Refining an antibody against glutamyl-tRNA amidotransferase

The target is a bacterial protein annotated as glutamyl-tRNA amidotransferase, possibly a single domain of it.

Target sequence: MLIEKIQTDLKSFLKNHQTAEVVTLRFLLADCQNVKIDKRRELSDEETIEIIQRQIKSHSDSITAFEKGGRLDLVAKEKREAEILQNYLPRQLTDEEINGLIKETLQEVGISDKKEMGKVMGAISPKLKGRADKGRVARLLSKILE

The binder is an antibody Fv, with residues numbered sequentially along each chain rather than by an antibody scheme.

Starting design: VH: QVQLQESGPGLVAPSQSLSITCTVSGFSLTKYDVNWVRQPPGKGLEWLGMIDDYGRTFYNSALKSRLSISKDNSKSQVFLKMNSLHTDDTARYYCARGDVLYSAYWGQGTTLTVSS VL: DIVLTQSPASLSASVGETVTITCRASGNINQDLAWYQQKQGKSPQLLVYYYDLLEDGVPSRFSGSGSGTQYSLKINSLQPEDFGSYYCQHGTFRPVTFGGGTKLEIK

A model of the two together, with the target as the first chain:
């Protein structure tokens, strides 16, 4: 279980005084706990990956904001935390790999209408296996259906 | 060597406001959290709130309406303000450096007495 | 908010004895628990963090254990310097809460 690996790593990082890793993983586990309480069951690895991807997105947004505000010290901190989270994800697909999956899925379902994007996203999501953010895929799909 | 030292007024009348300063050395407020904890005479520890390295503040929910924490990174100072004091606010007030959750470094504390 | 209930509230023991202090959380705290020692007139000192990790310089006669909602601090072969008050603390982002304390006195 990915959560168990994260908990084991957190204990090691605490013991070795690796503050950036500790802060990052403790915040992740807090989010995971909130979702687990809402669902009243243990999280799957796929659900944990979705939480990780959401936090990486939040760090990316913060980086953009801090760059615009000239806070390069905070940019470096946010980048480091995002890098730590990325270590828990499977290899992420490139735009070209995602576009390939999109075109394959469009042929399989026979859809070319932008109004049916939701059906295409429903068909492609199981193929992603945590290797691409769903929002990123939706943006690429929207461009292809233009 | 990491050090924290609290300074405050000692004695304050009810309904007035408190301001306590935590002066730190041996570490940067841009890298570590600071927690405020109080202890009434003969009683246990009560967490009041904290300010993190980003400057975000978090407060004990029962005291939130009366508390304000701020800091000045360049002066290495953290400030605790508490309004509308009661005699029940009589306690020793500590600041402590957090490594996120746990506080390995504490000040000696400063005593506040709230009395008319 | 998580409530931490310590037991016993007070405990008398002799030098050389082994004692156990317990801390029960009102909900699962994912082993995110610390133990502090406070001697009379002194500031708290961190003993144990993340339920069973000893702070540097803490004697190995101290040990922490637990999971879920139930945690313990064990002190083997009590020494004269171990008498004082003990507090548990959970400390996710917020709110941080302390247990009510356990006073350990010499018998």
């Amino acid at each position: 279980m990915l959560i168990e690996k994260i908990q084991t790593d957190l204990k090691s990082f605490l013991k070795n005084h690796q503050t950036a890793e500790v802060v990052t993983l403790r915040f992740l586990l807090a989010d995971c706990q909130n979702v687990k309480i809402d669902k009243r069951r243990e999280l799957s690895d796929e659900e944990t990956i979705e939480i990780i991807q959401r936090q990486i997105k939040s760090h990316s947004d913060s980086i953009t904001a801090f760059e615009k505000g000239g806070r390069l010290d905070l940019v470096a901190k946010e980048k480091r935390e995002a890098e730590i989270l990325q270590n828990y994800l499977p290899r992420q697909l490139t735009d070209e790999e995602i576009n390939g999956l999109i075109k394959e899925t469009l042929q399989e379902v026979g859809i070319s209408d932008k109004k049916e994007m939701g059906k295409v996203m429903g068909a492609i999501s199981p193929k992603l296996k945590g290797r691409a953010d769903k929002g990123r895929v939706a943006r690429l799909l929207s461009k292809i259906l233009e | 060597q990491v050090q924290l030292q609290e300074s405050g007024p000692g004695l304050v009348a009810p309904s007035q406001s408190l301001s306590i300063t935590c002066t730190v050395s041996g570490f940067s407020l841009t890298k570590y959290d600071v927690n405020w904890v109080r202890q009434p005479p003969g009683k246990g520890l009560e967490w009041l709130g904290m300010i993190d390295d980003y400057g975000r503040t978090f407060y004990n929910s029962a005291l939130k309406s009366r508390l304000s924490i701020s800091k000045d990174n360049s002066k290495s100072q953290v400030f605790l303000k508490m309004n509308s004091l009661h005699t029940d606010d009589t306690a020793r007030y500590y600041c402590a450096r957090g490594d996120v959750l746990y506080s390995a470094y504490w000040g000696q504390g400063t005593t506040l007495t709230v009395s008319s | 908010d998580i409530v931490l209930t310590q037991s016993p509230a007070s405990l008398s023991a002799s030098v050389g004895e082994t004692v156990t202090i317990t801390c029960r959380a009102s909900g699962n705290i994912n082993q995110d628990l610390a133990w502090y020692q406070q001697k009379q007139g002194k500031s708290p000192q961190l003993l144990v963090y993340y339920y069973d990790l000893l702070e540097d310089g803490v004697p190995s006669r101290f040990s922490g254990s637990g999971s879920g909602t139930q945690y313990s601090l064990k002190i083997n072969s009590l020494q004269p310097e171990d008498f004082g008050s003990y507090y548990c603390q959970h400390g996710t982002f917020r709110p941080v809460t302390f247990g009510g304390g356990t006073k350990l006195e010499i018998k």

The site is a helical surface of the target, running from Lys11 and Leu14 past Arg26 to Leu29 and Gln33, and taking in a patch of Phe66, Leu74, Lys77 and Glu78. Nothing here is measured: every structure and every effect on binding is a computed prediction. Each mutant is built on the current lead, the best design so far, and compared with it.

With alanine in place of light-chain Tyr51 and tyrosine in place of light-chain Asp52, predicted binding comes out far weaker than for the starting design. Both original residues in this CDR-L2 loop hold target Lys11, the tyrosine by a hydrogen bond and the aspartate by a salt bridge. The mutant has no reliable docked structure. Stripping the lysine of its polar partners is a likely cause, though the two mutations cannot be judged separately.

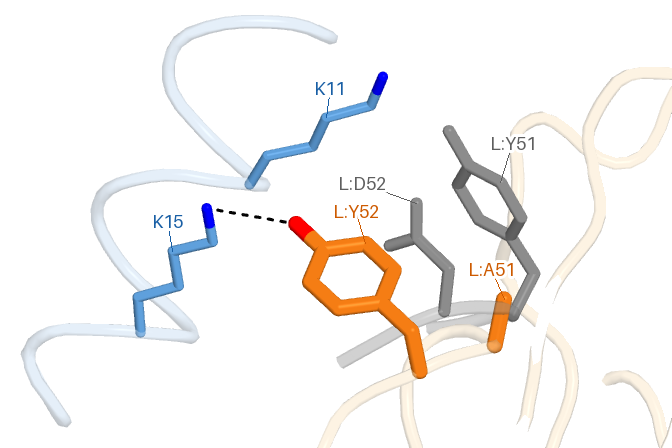
Alanine in place of light-chain Tyr51 and tyrosine in place of light-chain Asp52 near target Lys11 and Lys15, with old side chains gray, new ones orange and target residues blue. Dashes in these pictures mark polar contacts in a single prediction; the text follows the consensus of the predictions, so the two can differ.

Glycine in place of heavy-chain Tyr54, again with tyrosine in place of light-chain Asp52, has a strongly negative computed effect on binding. Tyr54, in CDR-H2, rests against target Phe66, Leu74 and Lys77 and hydrogen-bonds to Glu78. Glycine has no side chain to do either job, and the bridge to Lys11 is removed too. Again the antibody cannot be placed with confidence, and the starting design remains the lead.

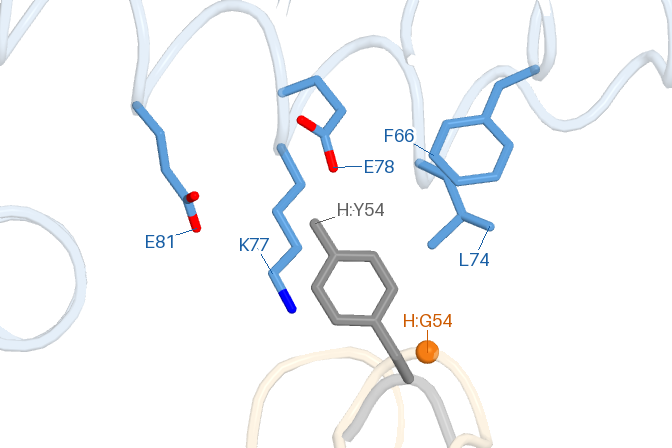
Glycine in place of heavy-chain Tyr54, near target Phe66, Leu74, Lys77 and Glu78.

For arginine in place of heavy-chain Leu101 and leucine in place of light-chain Tyr49, the takeaway is that predicted binding holds steady. Leu101, in CDR-H3, lies against target Arg26, whereas the arginine reaches His17 and hydrogen-bonds to the backbone of Leu14. At framework position 49, leucine loses the tyrosine's contact with target Leu14. Gains and losses may cancel, and neither mutation is kept.

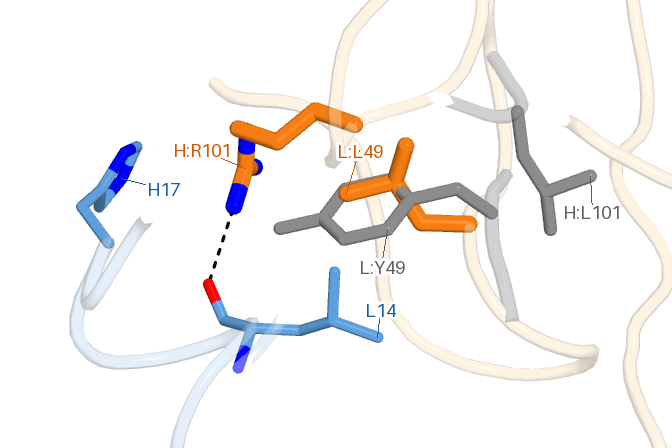
Arginine in place of heavy-chain Leu101 and leucine in place of light-chain Tyr49 near target Leu14 and His17, with the old binder laid onto the new pose.

With asparagine in place of heavy-chain Val100 and glutamine in place of heavy-chain Tyr102, modelled binding to the target is better. Val100 sits against target Val22, Val23 and Arg26, and Tyr102 only grazes Leu14. Neither polar replacement makes a consistent contact with the target, so the contacts do not explain the gain. This mutant becomes the current lead, carrying both CDR-H3 mutations forward.

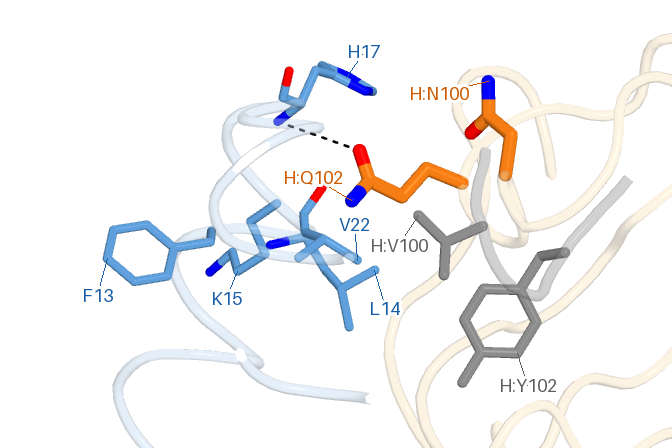
Asparagine in place of heavy-chain Val100 and glutamine in place of heavy-chain Tyr102 near target Leu14, His17 and Val22, with the old binder laid onto the new pose.

With glutamate in place of light-chain Asp32, predicted binding improves. The aspartate, in CDR-L1, already forms a salt bridge with target Arg26. Glutamate keeps that bridge and also lies against the arginine, so its extra methylene group probably gives a closer fit without sacrificing the charge pair. Glu32 joins the current lead.

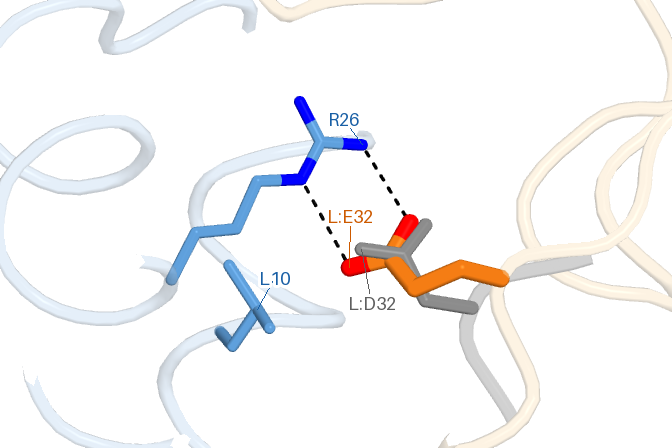
Glutamate in place of light-chain Asp32, with target Leu10 and Arg26.

With tyrosine back in place of heavy-chain Gln102, computed binding comes out about equal to the current lead. The glutamine brushes target Arg26, the tyrosine brushes Leu14, and the antibody shifts on the target. Heavy-chain Asp99 gains a hydrogen bond to His17 and Asn100 meets Val22. Meanwhile heavy-chain Asp53 loses its salt bridge with Lys77, and Tyr54 lets go of Phe66 and its hydrogen bond to Glu78. The trade appears even, and the lead keeps Gln102.

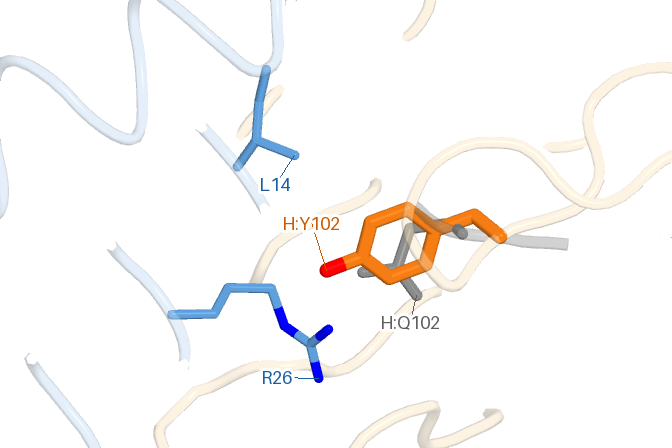
Tyrosine in place of heavy-chain Gln102, with target Leu14 and Arg26.

Lysine in place of heavy-chain Tyr54, together with phenylalanine in place of heavy-chain Leu101, is computed to be negative for binding. The lysine only skims target Glu78 and Glu81, giving up the tyrosine's seat against Phe66, Leu74 and Lys77. Position 101 has only slight contact before and after, and heavy-chain Asn100 picks up Val22. The lost ring at 54 is the likelier cause, though it is not tested alone. The lead is unchanged.

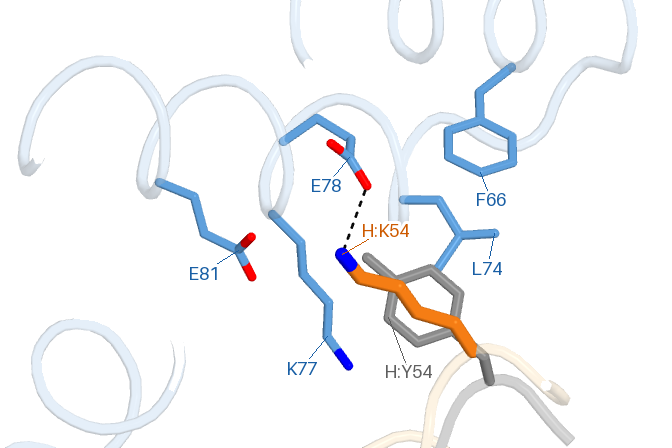
Lysine in place of heavy-chain Tyr54, near target Phe66, Leu74, Lys77, Glu78 and Glu81.

The takeaway for isoleucine in place of light-chain Asn30 is that predicted binding improves. In the current lead, this CDR-L1 asparagine hardly reaches target Leu29 and Gln33. Isoleucine settles against both, suggesting that a branched nonpolar side chain suits the leucine and the glutamine's carbon stem. Light-chain Asn28 also closes onto Gln33, light-chain Leu53 meets Leu14, and heavy-chain Gln102 hydrogen-bonds to Arg26. Ile30 is carried forward.

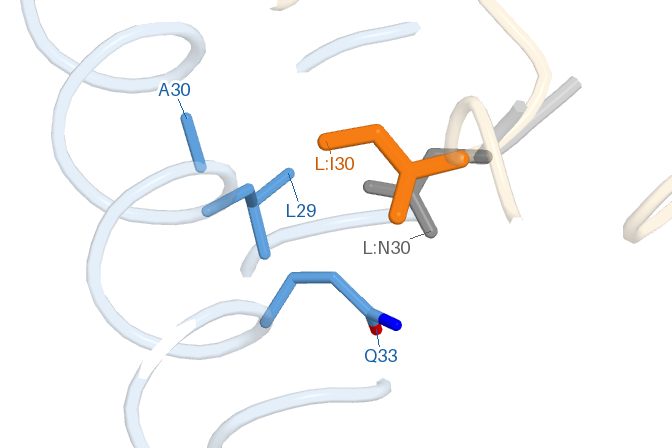
Isoleucine in place of light-chain Asn30, with target Leu29, Ala30 and Gln33.

With tyrosine in place of heavy-chain Gln102 and histidine in place of light-chain Tyr49, modelled binding to the target is better. Position 102 exchanges a hydrogen bond to target Arg26 for a ring lying against it, while the histidine touches Leu14 more lightly than Tyr49 does and just reaches Arg26. Heavy-chain Asn100 now contacts Val23 and hydrogen-bonds to Arg26. Tyr102 alone makes no predicted difference in an earlier lead, so its value may depend on its neighbours, and neither mutation can take sole credit. Both enter the current lead.

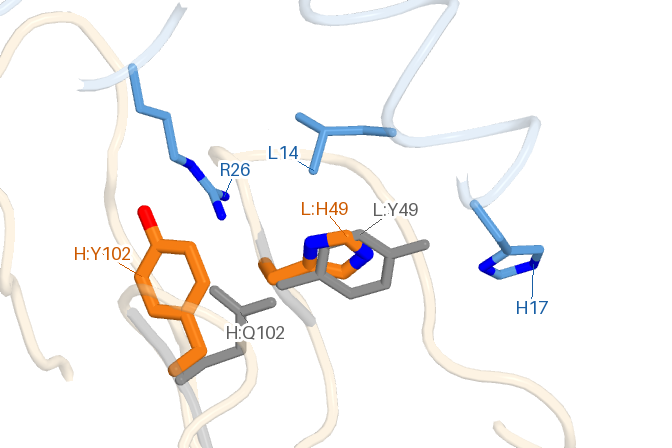
Histidine in place of light-chain Tyr49 and tyrosine in place of heavy-chain Gln102, with target Leu14, His17 and Arg26.

With arginine in place of heavy-chain Tyr54 and histidine in place of heavy-chain Leu101, predicted binding weakens. The arginine keeps contact with target Leu74 and forms salt bridges with Glu78 and Glu81, but it leaves Phe66 and brings a positive charge close to Lys77. His101 lies against Arg26 as the leucine does. Heavy-chain Thr30 gains a backbone hydrogen bond to Lys77, while Asn100 loses its hold on Val23 and its hydrogen bond to Arg26. The new salt bridges apparently cannot repay these costs, and the mutant is set aside.

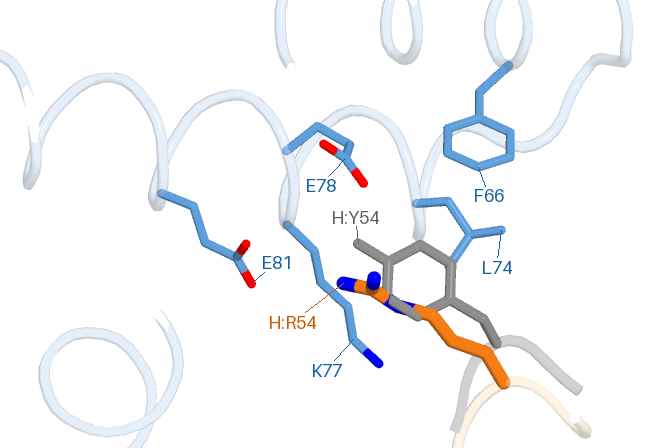
Arginine in place of heavy-chain Tyr54, near target Phe66, Leu74, Lys77, Glu78 and Glu81.

With glutamate in place of light-chain Tyr50, computed binding comes out far weaker than for the current lead. This CDR-L2 tyrosine covers target Leu10, Lys11 and Leu14, and without it no dependable complex emerges. An acid might seem a good partner for Lys11, but it would also put a charge against the leucines, which probably need the ring's broad nonpolar face. Tyr50 stays.

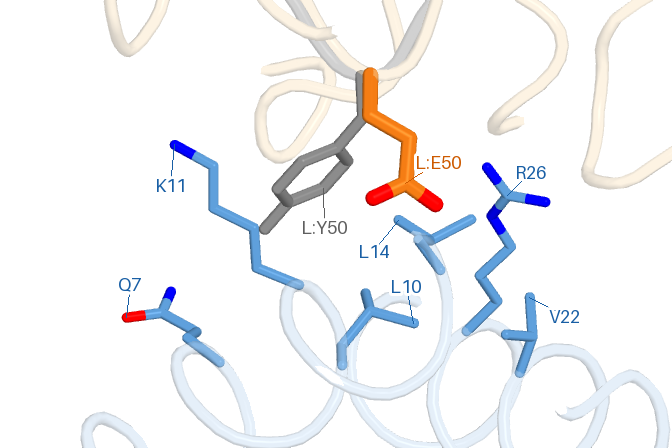
Glutamate in place of light-chain Tyr50 near target Leu10, Lys11 and Leu14, with the mutant laid onto the earlier design's pose.

Proline in place of light-chain Ile30 has a strongly negative computed effect on binding. Proline still meets target Gln33 but no longer reaches Leu29. Light-chain Asn28 slips off Gln33 and Phe93 off Ala30, while heavy-chain Asn100 trades Val23 for Leu14 and a backbone hydrogen bond to Arg26. Being nonpolar seems insufficient here, as proline is short and may bend the loop. The lead keeps Ile30.

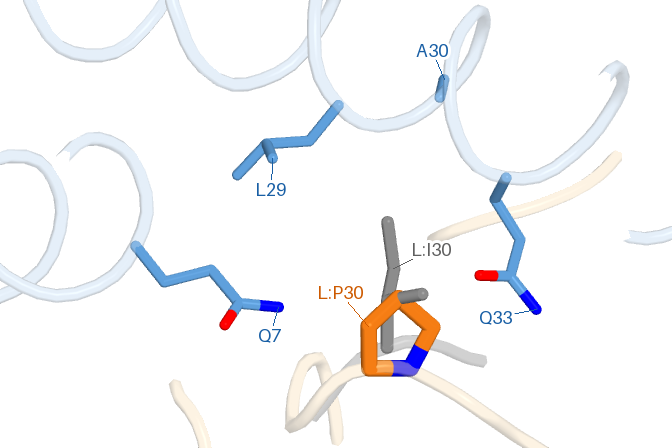
Proline in place of light-chain Ile30, with target Leu29, Ala30 and Gln33.

For phenylalanine in place of heavy-chain Tyr102, the takeaway is that predicted binding deteriorates. Only a hydroxyl is removed, yet the ring no longer stays against target Arg26. Heavy-chain Asn100 moves from Val23 to Val22 and now bonds to Arg26 through backbone, and light-chain Phe93 leaves Ala30. The hydroxyl may help seat the loop in this lead, although it shows no hydrogen bond to the target. Tyr102 is retained.

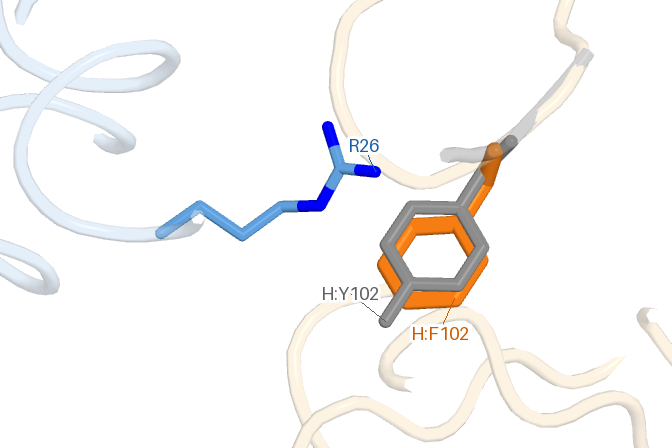
Phenylalanine in place of heavy-chain Tyr102, with target Arg26.

With lysine in place of light-chain Asp52, modelled binding to the target is far worse. The mutation replaces the salt-bridge partner of target Lys11 with a like charge, and no trustworthy binding position is found. Repulsion may contribute, but both mutants with neutral tyrosine here also fare very poorly, which points to loss of the acid as a shared cause. Asp52 stays.

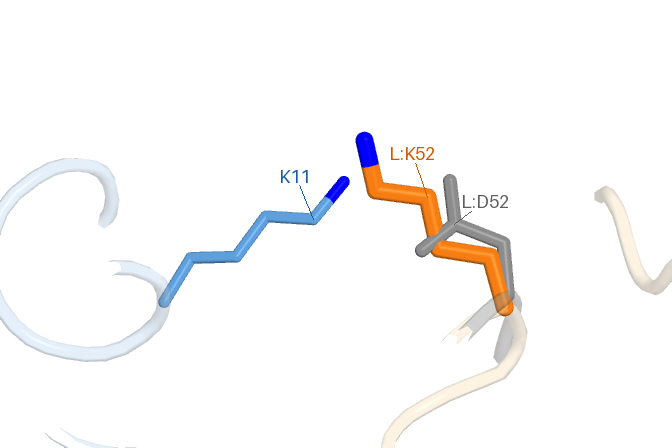
Lysine in place of light-chain Asp52 near target Lys11, with the mutant laid onto the earlier design's pose.

The best design overall is therefore the lead carrying heavy-chain Asn100 and light-chain Ile30, Glu32 and His49, with heavy-chain Tyr102 restored. It is predicted to bind far better than the starting design, and its interface is modelled with confidence.

Final design: VH: QVQLQESGPGLVAPSQSLSITCTVSGFSLTKYDVNWVRQPPGKGLEWLGMIDDYGRTFYNSALKSRLSISKDNSKSQVFLKMNSLHTDDTARYYCARGDNLYSAYWGQGTTLTVSS VL: DIVLTQSPASLSASVGETVTITCRASGNIIQELAWYQQKQGKSPQLLVHYYDLLEDGVPSRFSGSGSGTQYSLKINSLQPEDFGSYYCQHGTFRPVTFGGGTKLEIK

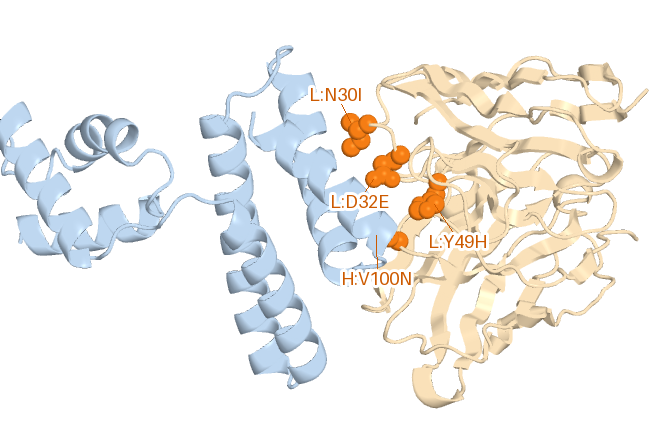
The whole final complex, with the target pale blue, the binder pale orange and the side chains that differ from the start as orange spheres.

Against this target, the predictions favor acids facing the basic residues and well-fitted nonpolar surfaces beside them. Target Lys11 calls for light-chain Asp52, supported by Tyr51, with an aromatic ring at light-chain 50 covering Leu10 and Leu14. Target Arg26 is best served by glutamate at light-chain 32, with heavy-chain Asn100, Leu101 and Tyr102 around it. Target Leu29 and Gln33 suit a branched nonpolar residue at light-chain 30, with light-chain Phe93 nearby on Ala30. The patch around target Phe66 and Glu78 appears to prefer tyrosine at heavy-chain 54, next to Asp53 pairing with Lys77.

The predictions argue against losing the acid at light-chain 52, placing an acid at light-chain 50 or proline at light-chain 30, and removing the hydroxyl of heavy-chain Tyr102. They also disfavor glycine or a positive charge at heavy-chain 54, though that evidence comes only from paired mutations.